Student: The target is an HTH luxR-type domain-containing protein from Pedobacter, with the sequence: MMNEPKIKSALYTKMPAELRRVKIFSSRELEILRLLAEGLDSKQIGEVLYLSTLTVRKHRQNMQIRHRCSNTAALISFAFRSGFLT

The starting minibinder is: SPEELSPQELRIMAVKLILYIKQFSDKSPDEQAKIFIRIARKSVAGLDTAKEKRIFLKFALEELEELIKTDPEFREMYKKAKPLLLEEIKKHQ

The predicted pose of the binder on its target:
């Protein structure tokens, strides 16, 4: 029912309503994040999602740059701490 | 405070602010800057500590600088918004 993990109550409560609705990760990015957290690499993720390895790498890079994460582990950790992965 | 937001969470708010402003690409740069600073001020008002406010505003400036590197069409909005944001930063030093 509430399938997308929500931002922790403190973050959600403190931000303006206008920002609560802004999605930080697209549906495609969330699919990639879940598979990264399962230990799949870009080639394997591409096979699962029917995307080229290059396309998956671009999604990973864009997320890392946007969220200032130096590597995939940092990105996954950010997603868990922020409530986007469970 | 036990519910104090981490720097990473405060960056989420700053990133969301930039993504929100991009939804108003059909508005004038002046209107975009007014929306930006209004929501930035609302964000600051929702934070409990001076430390959170300062960190959020620092990230908001960084994300605003990054915006014009990736989306140069927002350069005129940037010119109008940056001085207002710097005033906010000064208030919370």
């Amino acid at each position: 029912m509430m399938n997308e993990p929500k931002i922790k109550s403190a973050l959600y409560t403190k931000m303006p309503a206008e920002l609560r609705r802004v999605k930080i990760f697209s549906s495609r990015e969330l699919e990639i994040l879940r598979l990264l957290a399962e230990g799949l690499d870009s080639k394997q993720i591409g096979e699962v999602l029917y995307l080229s390895t290059l396309t998956v790498r671009k999604h990973r890079q864009n997320m890392q740059i946007r969220h200032r994460c130096s590597n995939t582990a940092a990105l996954i950790s950010f997603a868990f701490r922020s409530g986007f992965l469970t | 405070s036990p519910e104090e937001l981490s720097p990473q969470e405060l960056r989420i708010m700053a990133v969301k602010l930039i993504l929100y402003i991009k939804q108003f690409s059909d508005k004038s740069p002046d209107e975009q800057a007014k929306i930006f600073i209004r929501i930035a001020r609302k964000s600051v008002a929702g934070l409990d500590t001076a430390k959170e406010k300062r960190i959020f505003l620092k990230f908001a400036l960084e994300e605003l600088e990054e915006l014009i590197k990736t989306d140069p069409e927002f350069r005129e909005m940037y010119k109008k918004a940056k001085p207002l944001l710097l005033e906010e930063i000064k208030k919370h030093q």

Tutor: Every structure and binding outcome here comes from computation rather than experiment.

Student: Would L to R at position 47 make predicted binding worse or better?

Tutor: Neither. This loop leucine only grazes target K14, whereas arginine rests against it and hydrogen-bonds to its backbone. The added contact brings no clear benefit, so we keep the starting design.

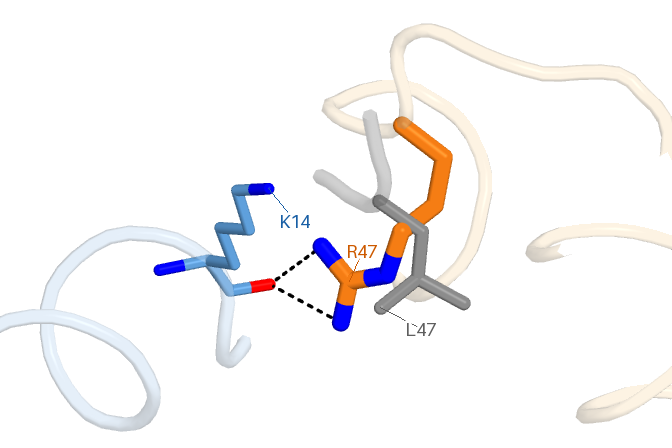
L to R at position 47 beside target K14, with the old side chain gray, the new one orange and target residues blue. The close-ups each come from a single predicted structure, whose polar contacts are dashed; the discussion ignores those that don't recur across predictions.

Student: With K to W at position 16, would predicted binding remain the same?

Tutor: No, it increases. In helix 1, lysine touches target M15, L19, V22 and I24, hydrogen-bonding to the L19 and V22 backbones. With tryptophan the pose shifts: it leaves V22, reaches target P5, I7 and F84, and hydrogen-bonds to the S82 backbone instead. A large ring probably fills these hydrophobic surroundings better. This becomes the running best.

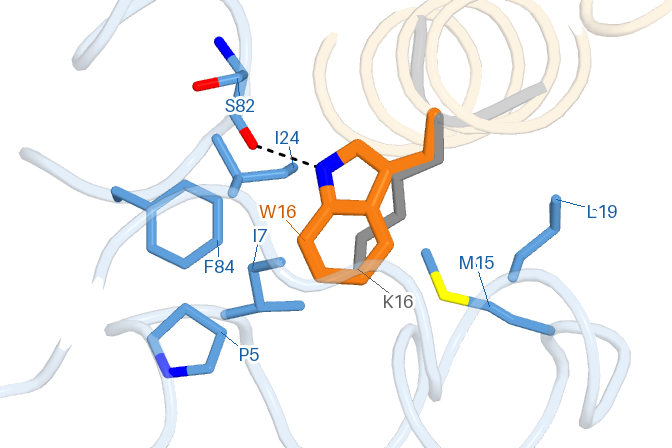
K to W at position 16 among target P5, I7, M15, L19, I24, S82 and F84, with the old binder overlaid on the new pose.

Student: Does L to Q at position 5 strengthen modelled binding?

Tutor: No, it roughly matches the running best, so leucine stays. In the loop before helix 1, leucine contacts target A10, L11 and K14. Glutamine loses A10 but keeps the others, which apparently suffices.

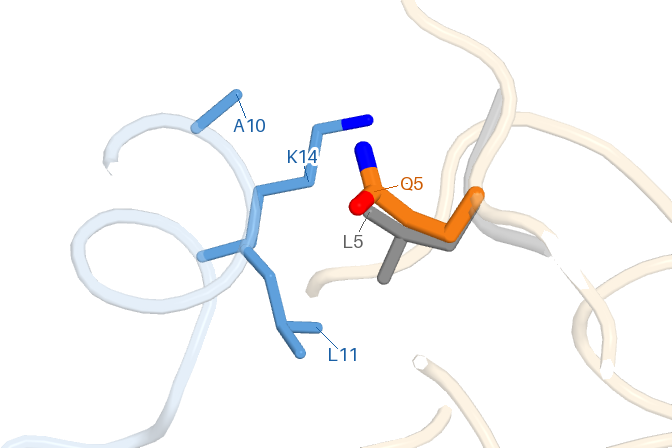
L to Q at position 5, near target A10, L11 and K14.

Student: Tell me what L to F at position 5 plus I to M at position 12 does to predicted affinity.

Tutor: It lowers it sharply, and both are dropped. Phenylalanine keeps leucine's partners. In helix 1, methionine retains isoleucine's contacts with target S82 and G83 but loses L11. Binder M13 also loses target L11, and binder E3 and E52 lose polar links to target K14. The fit seems disturbed, but either substitution could be responsible.

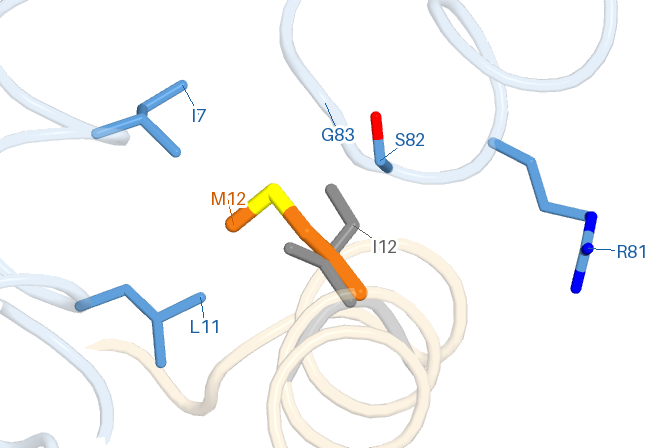
I to M at position 12, near target I7, L11, R81, S82 and G83.

Student: Would E to D at position 9 give me a better predicted binder?

Tutor: No, an equivalent one, so nothing changes. Glutamate in helix 1 touches target K8 and L11. The shorter aspartate gives up L11 and forms a salt bridge with K8, while binder E52 loses its bridge to target K14. Gains and losses may cancel.

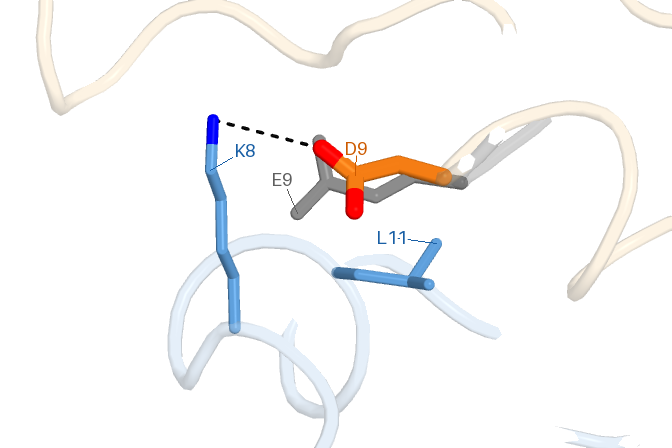
E to D at position 9, near target K8 and L11.

Student: Does Y to G at position 20 help or hurt?

Tutor: It hurts predicted binding, so tyrosine stays. Its ring extends from helix 1 across target E18, L19 and V22, whereas glycine hardly reaches the last two. Losing that coverage is the likely cost, and glycine can also loosen a helix.

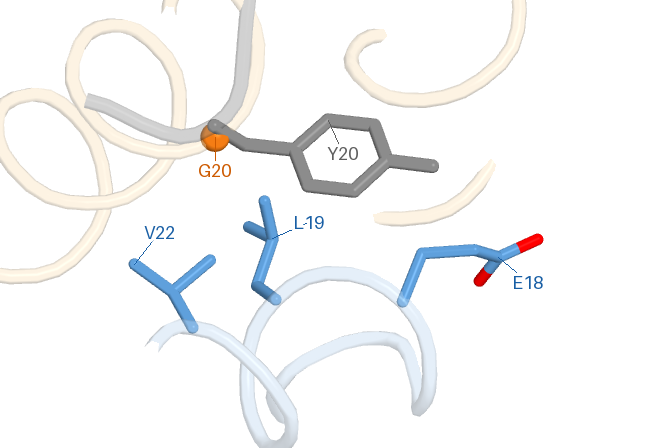
Y to G at position 20, near target E18, L19 and V22.

Student: Would E to T at position 9 with L to E at position 19 make things worse or better?

Tutor: Better, by prediction, and both enter the running best. Threonine keeps target L11 and lets go of K8. Further along helix 1, glutamate touches target I24 and F78, just as leucine does. These contacts don't explain the gain, and neither substitution can take sole credit.

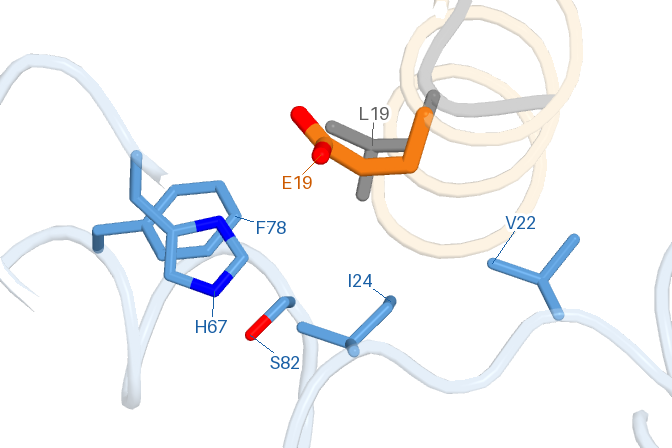
L to E at position 19, near target V22, I24, H67, F78 and S82.

Student: If W to D at position 16 were the only difference, would computed binding remain the same?

Tutor: No, it falls steeply, so tryptophan stays. The ring nestles among target residues including M15, L19, I24 and F84; with aspartate, no reliable placement emerges. Even lysine offers this site a long hydrocarbon stem, whereas a short acid probably leaves it unfilled and is costly to bury.

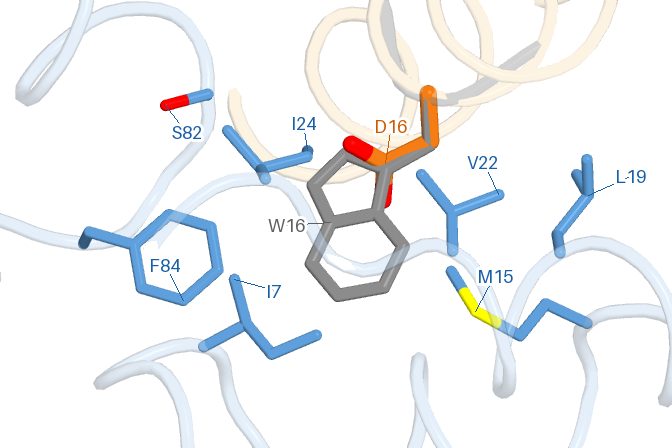
W to D at position 16, overlaid on the earlier pose among target I7, M15, L19, V22, I24, S82 and F84.

Student: Does L to E at position 5 bring stronger predicted binding?

Tutor: No, it weakens, and we keep leucine. Glutamate touches target L11 and forms a salt bridge with K14, but loses A10. Glutamine loses A10 without penalty, so the likelier problem is a charge beside hydrophobic L11, which the bridge may not repay.

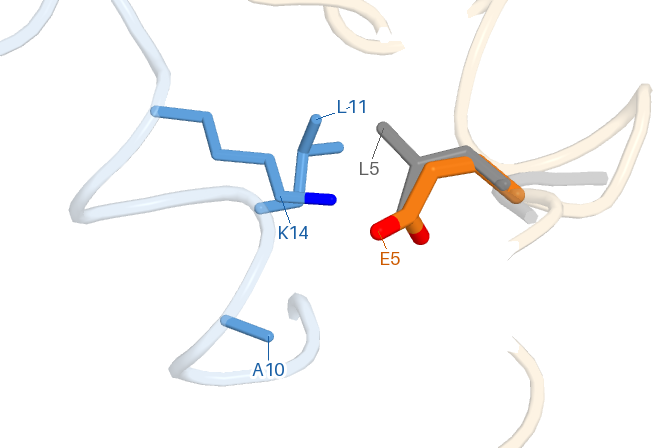
L to E at position 5, near target A10, L11 and K14.

Student: What does L to R at position 17 do to expected affinity?

Tutor: It lowers it greatly, so leucine remains. This helix 1 residue leans against target L19, and the arginine mutant has no dependable docking position. A bulky charged group may disrupt that hydrophobic contact or the binder's own packing.

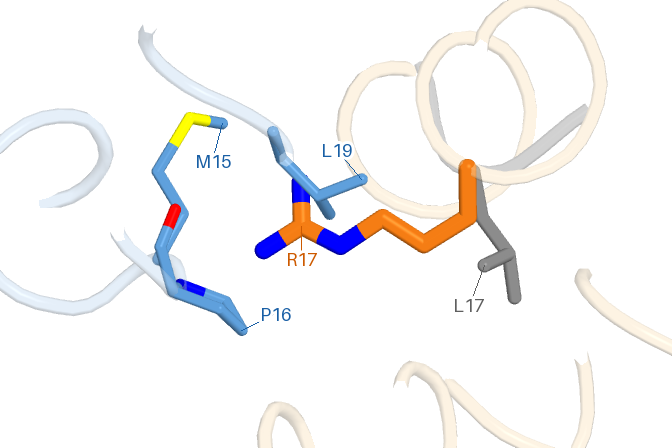
L to R at position 17, overlaid on the earlier pose near target M15, P16 and L19.

Student: Would K to V at position 42 give me a better binder?

Tutor: No, a worse one in the predictions, so lysine stays. From helix 2 it touches target P16 and pairs with E18. Valine preserves only the P16 contact, suggesting that this salt bridge matters.

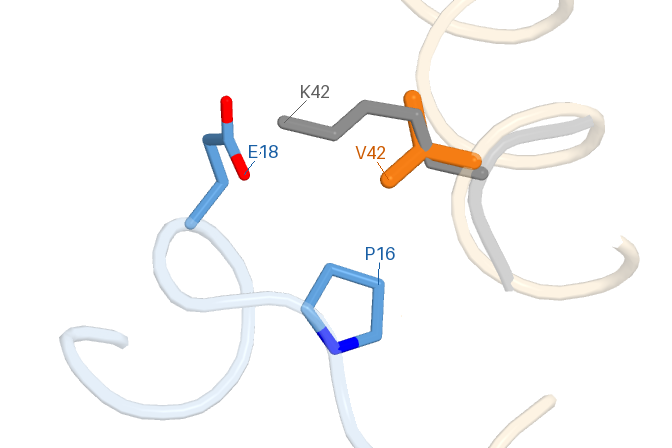
K to V at position 42, near target P16 and E18.

Student: Does V to I at position 15 help or hurt?

Tutor: Neither, as modelled, and valine is retained. Both sit in helix 1 against target R81 and S82. The extra carbon finds no new partner, and binder E63 loses its salt bridge to target R81 without evident cost.

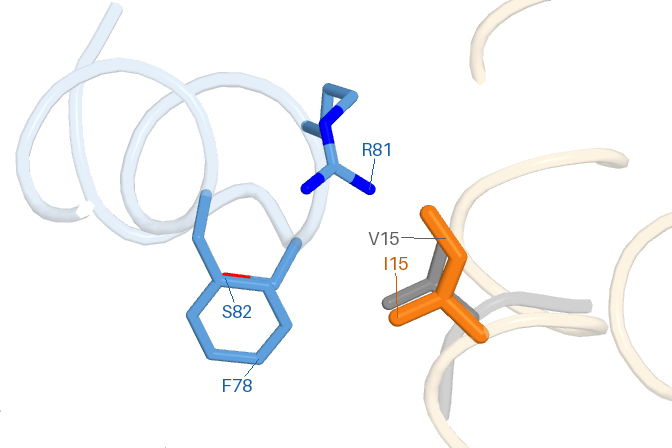
V to I at position 15, near target F78, R81 and S82.

Student: Would Q to R at position 8 make predicted binding worse or better?

Tutor: Better, and it joins the running best. Glutamine, early in helix 1, has no consistent target contact in this pose. Arginine hydrogen-bonds to the backbones of target F80 and L85. Its reach and multiple donors probably suit the carbonyls where that target helix gives way to a loop.

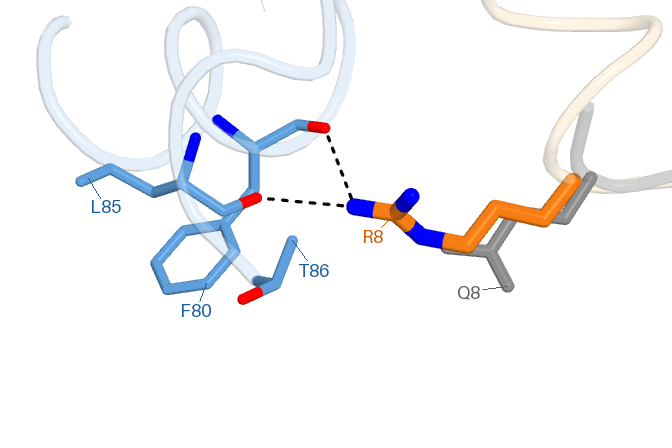
Q to R at position 8, near target F80, L85 and T86.

Student: With I to Q at position 12 and K to G at position 42, would modelled binding remain the same?

Tutor: No, it decreases drastically, and neither is kept. Isoleucine contacts target I7, S82 and G83, while lysine engages P16 and E18. The mutant cannot be placed with confidence. Losing a hydrophobic contact and a salt bridge could both contribute, but their shares are unknown.

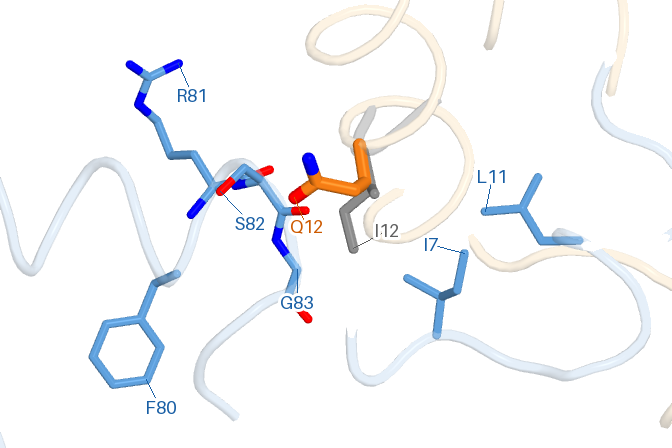
I to Q at position 12, overlaid on the earlier pose near target I7, L11, R81, S82 and G83.

Student: Does T to S at position 9 strengthen predicted binding?

Tutor: No, it stays about level, so we keep threonine. Both touch target L11, and the methyl group appears dispensable.

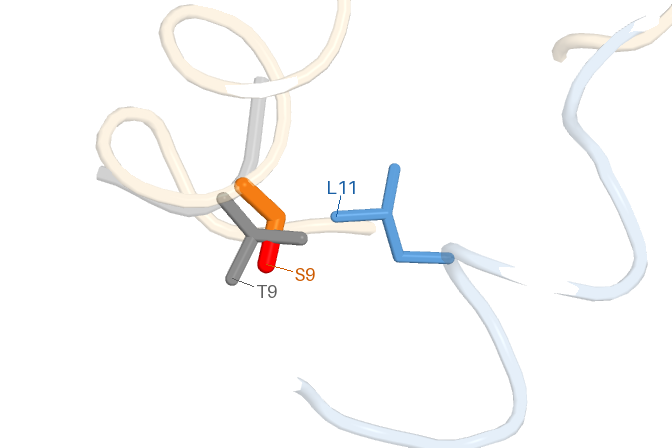
T to S at position 9, beside target L11.

Student: Tell me what Y to E at position 20 plus Q to M at position 23 does to computed affinity.

Tutor: It lowers it heavily, and both are discarded. Tyrosine covers target E18, L19 and V22, while glutamine, further along helix 1, just brushes V22. No trustworthy complex emerges for the mutant. Losing the ring and putting an acid near target E18 could explain this, though methionine may contribute.

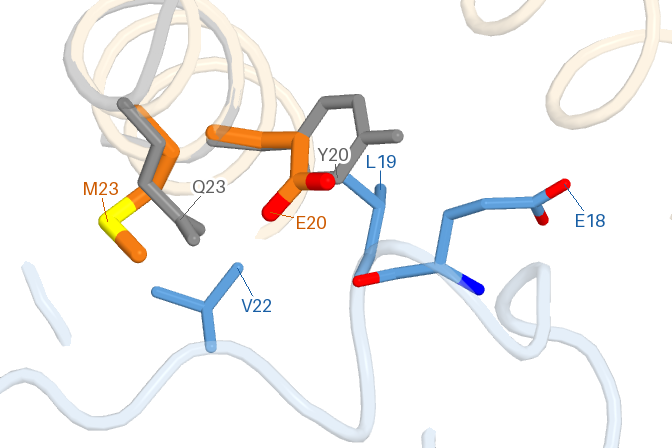
Y to E at position 20 and Q to M at position 23, overlaid on the earlier pose near target E18, L19 and V22.

Student: Which design is best overall?

Tutor: The one carrying Q to R at position 8, E to T at position 9, K to W at position 16 and L to E at position 19. It is predicted to bind far better than the start: SPEELSPRTLRIMAVWLIEYIKQFSDKSPDEQAKIFIRIARKSVAGLDTAKEKRIFLKFALEELEELIKTDPEFREMYKKAKPLLLEEIKKHQ

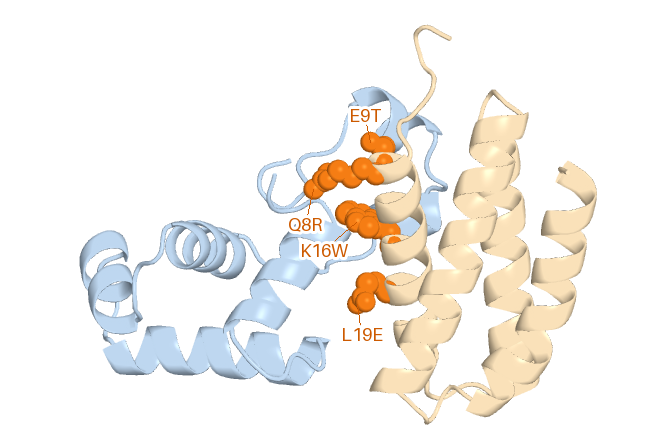
The final complex, with the target pale blue, the binder pale orange and side chains that differ from the start as orange spheres.

Student: What does this target want from a binder?

Tutor: The predictions favor an interface built around helix 1. They prefer tryptophan at binder position 16, against target M15, L19, I24 and F84, supported by leucine at 17 and tyrosine at 20 around target L19. Isoleucine at 12 seems worth keeping, though it never changes alone. Long, positive side chains suit binder position 8, reaching the target F80 and L85 backbones, and position 42, pairing with target E18.

Binder position 5 accepts leucine or glutamine, 9 threonine or serine, and 15 valine or isoleucine. Glutamate at 19 is favored alongside threonine at 9, but its own contribution is unknown. The predictions argue against acids at binder positions 5 and 16, arginine at 17, and stripping away the ring at 20 or the lysine at 42.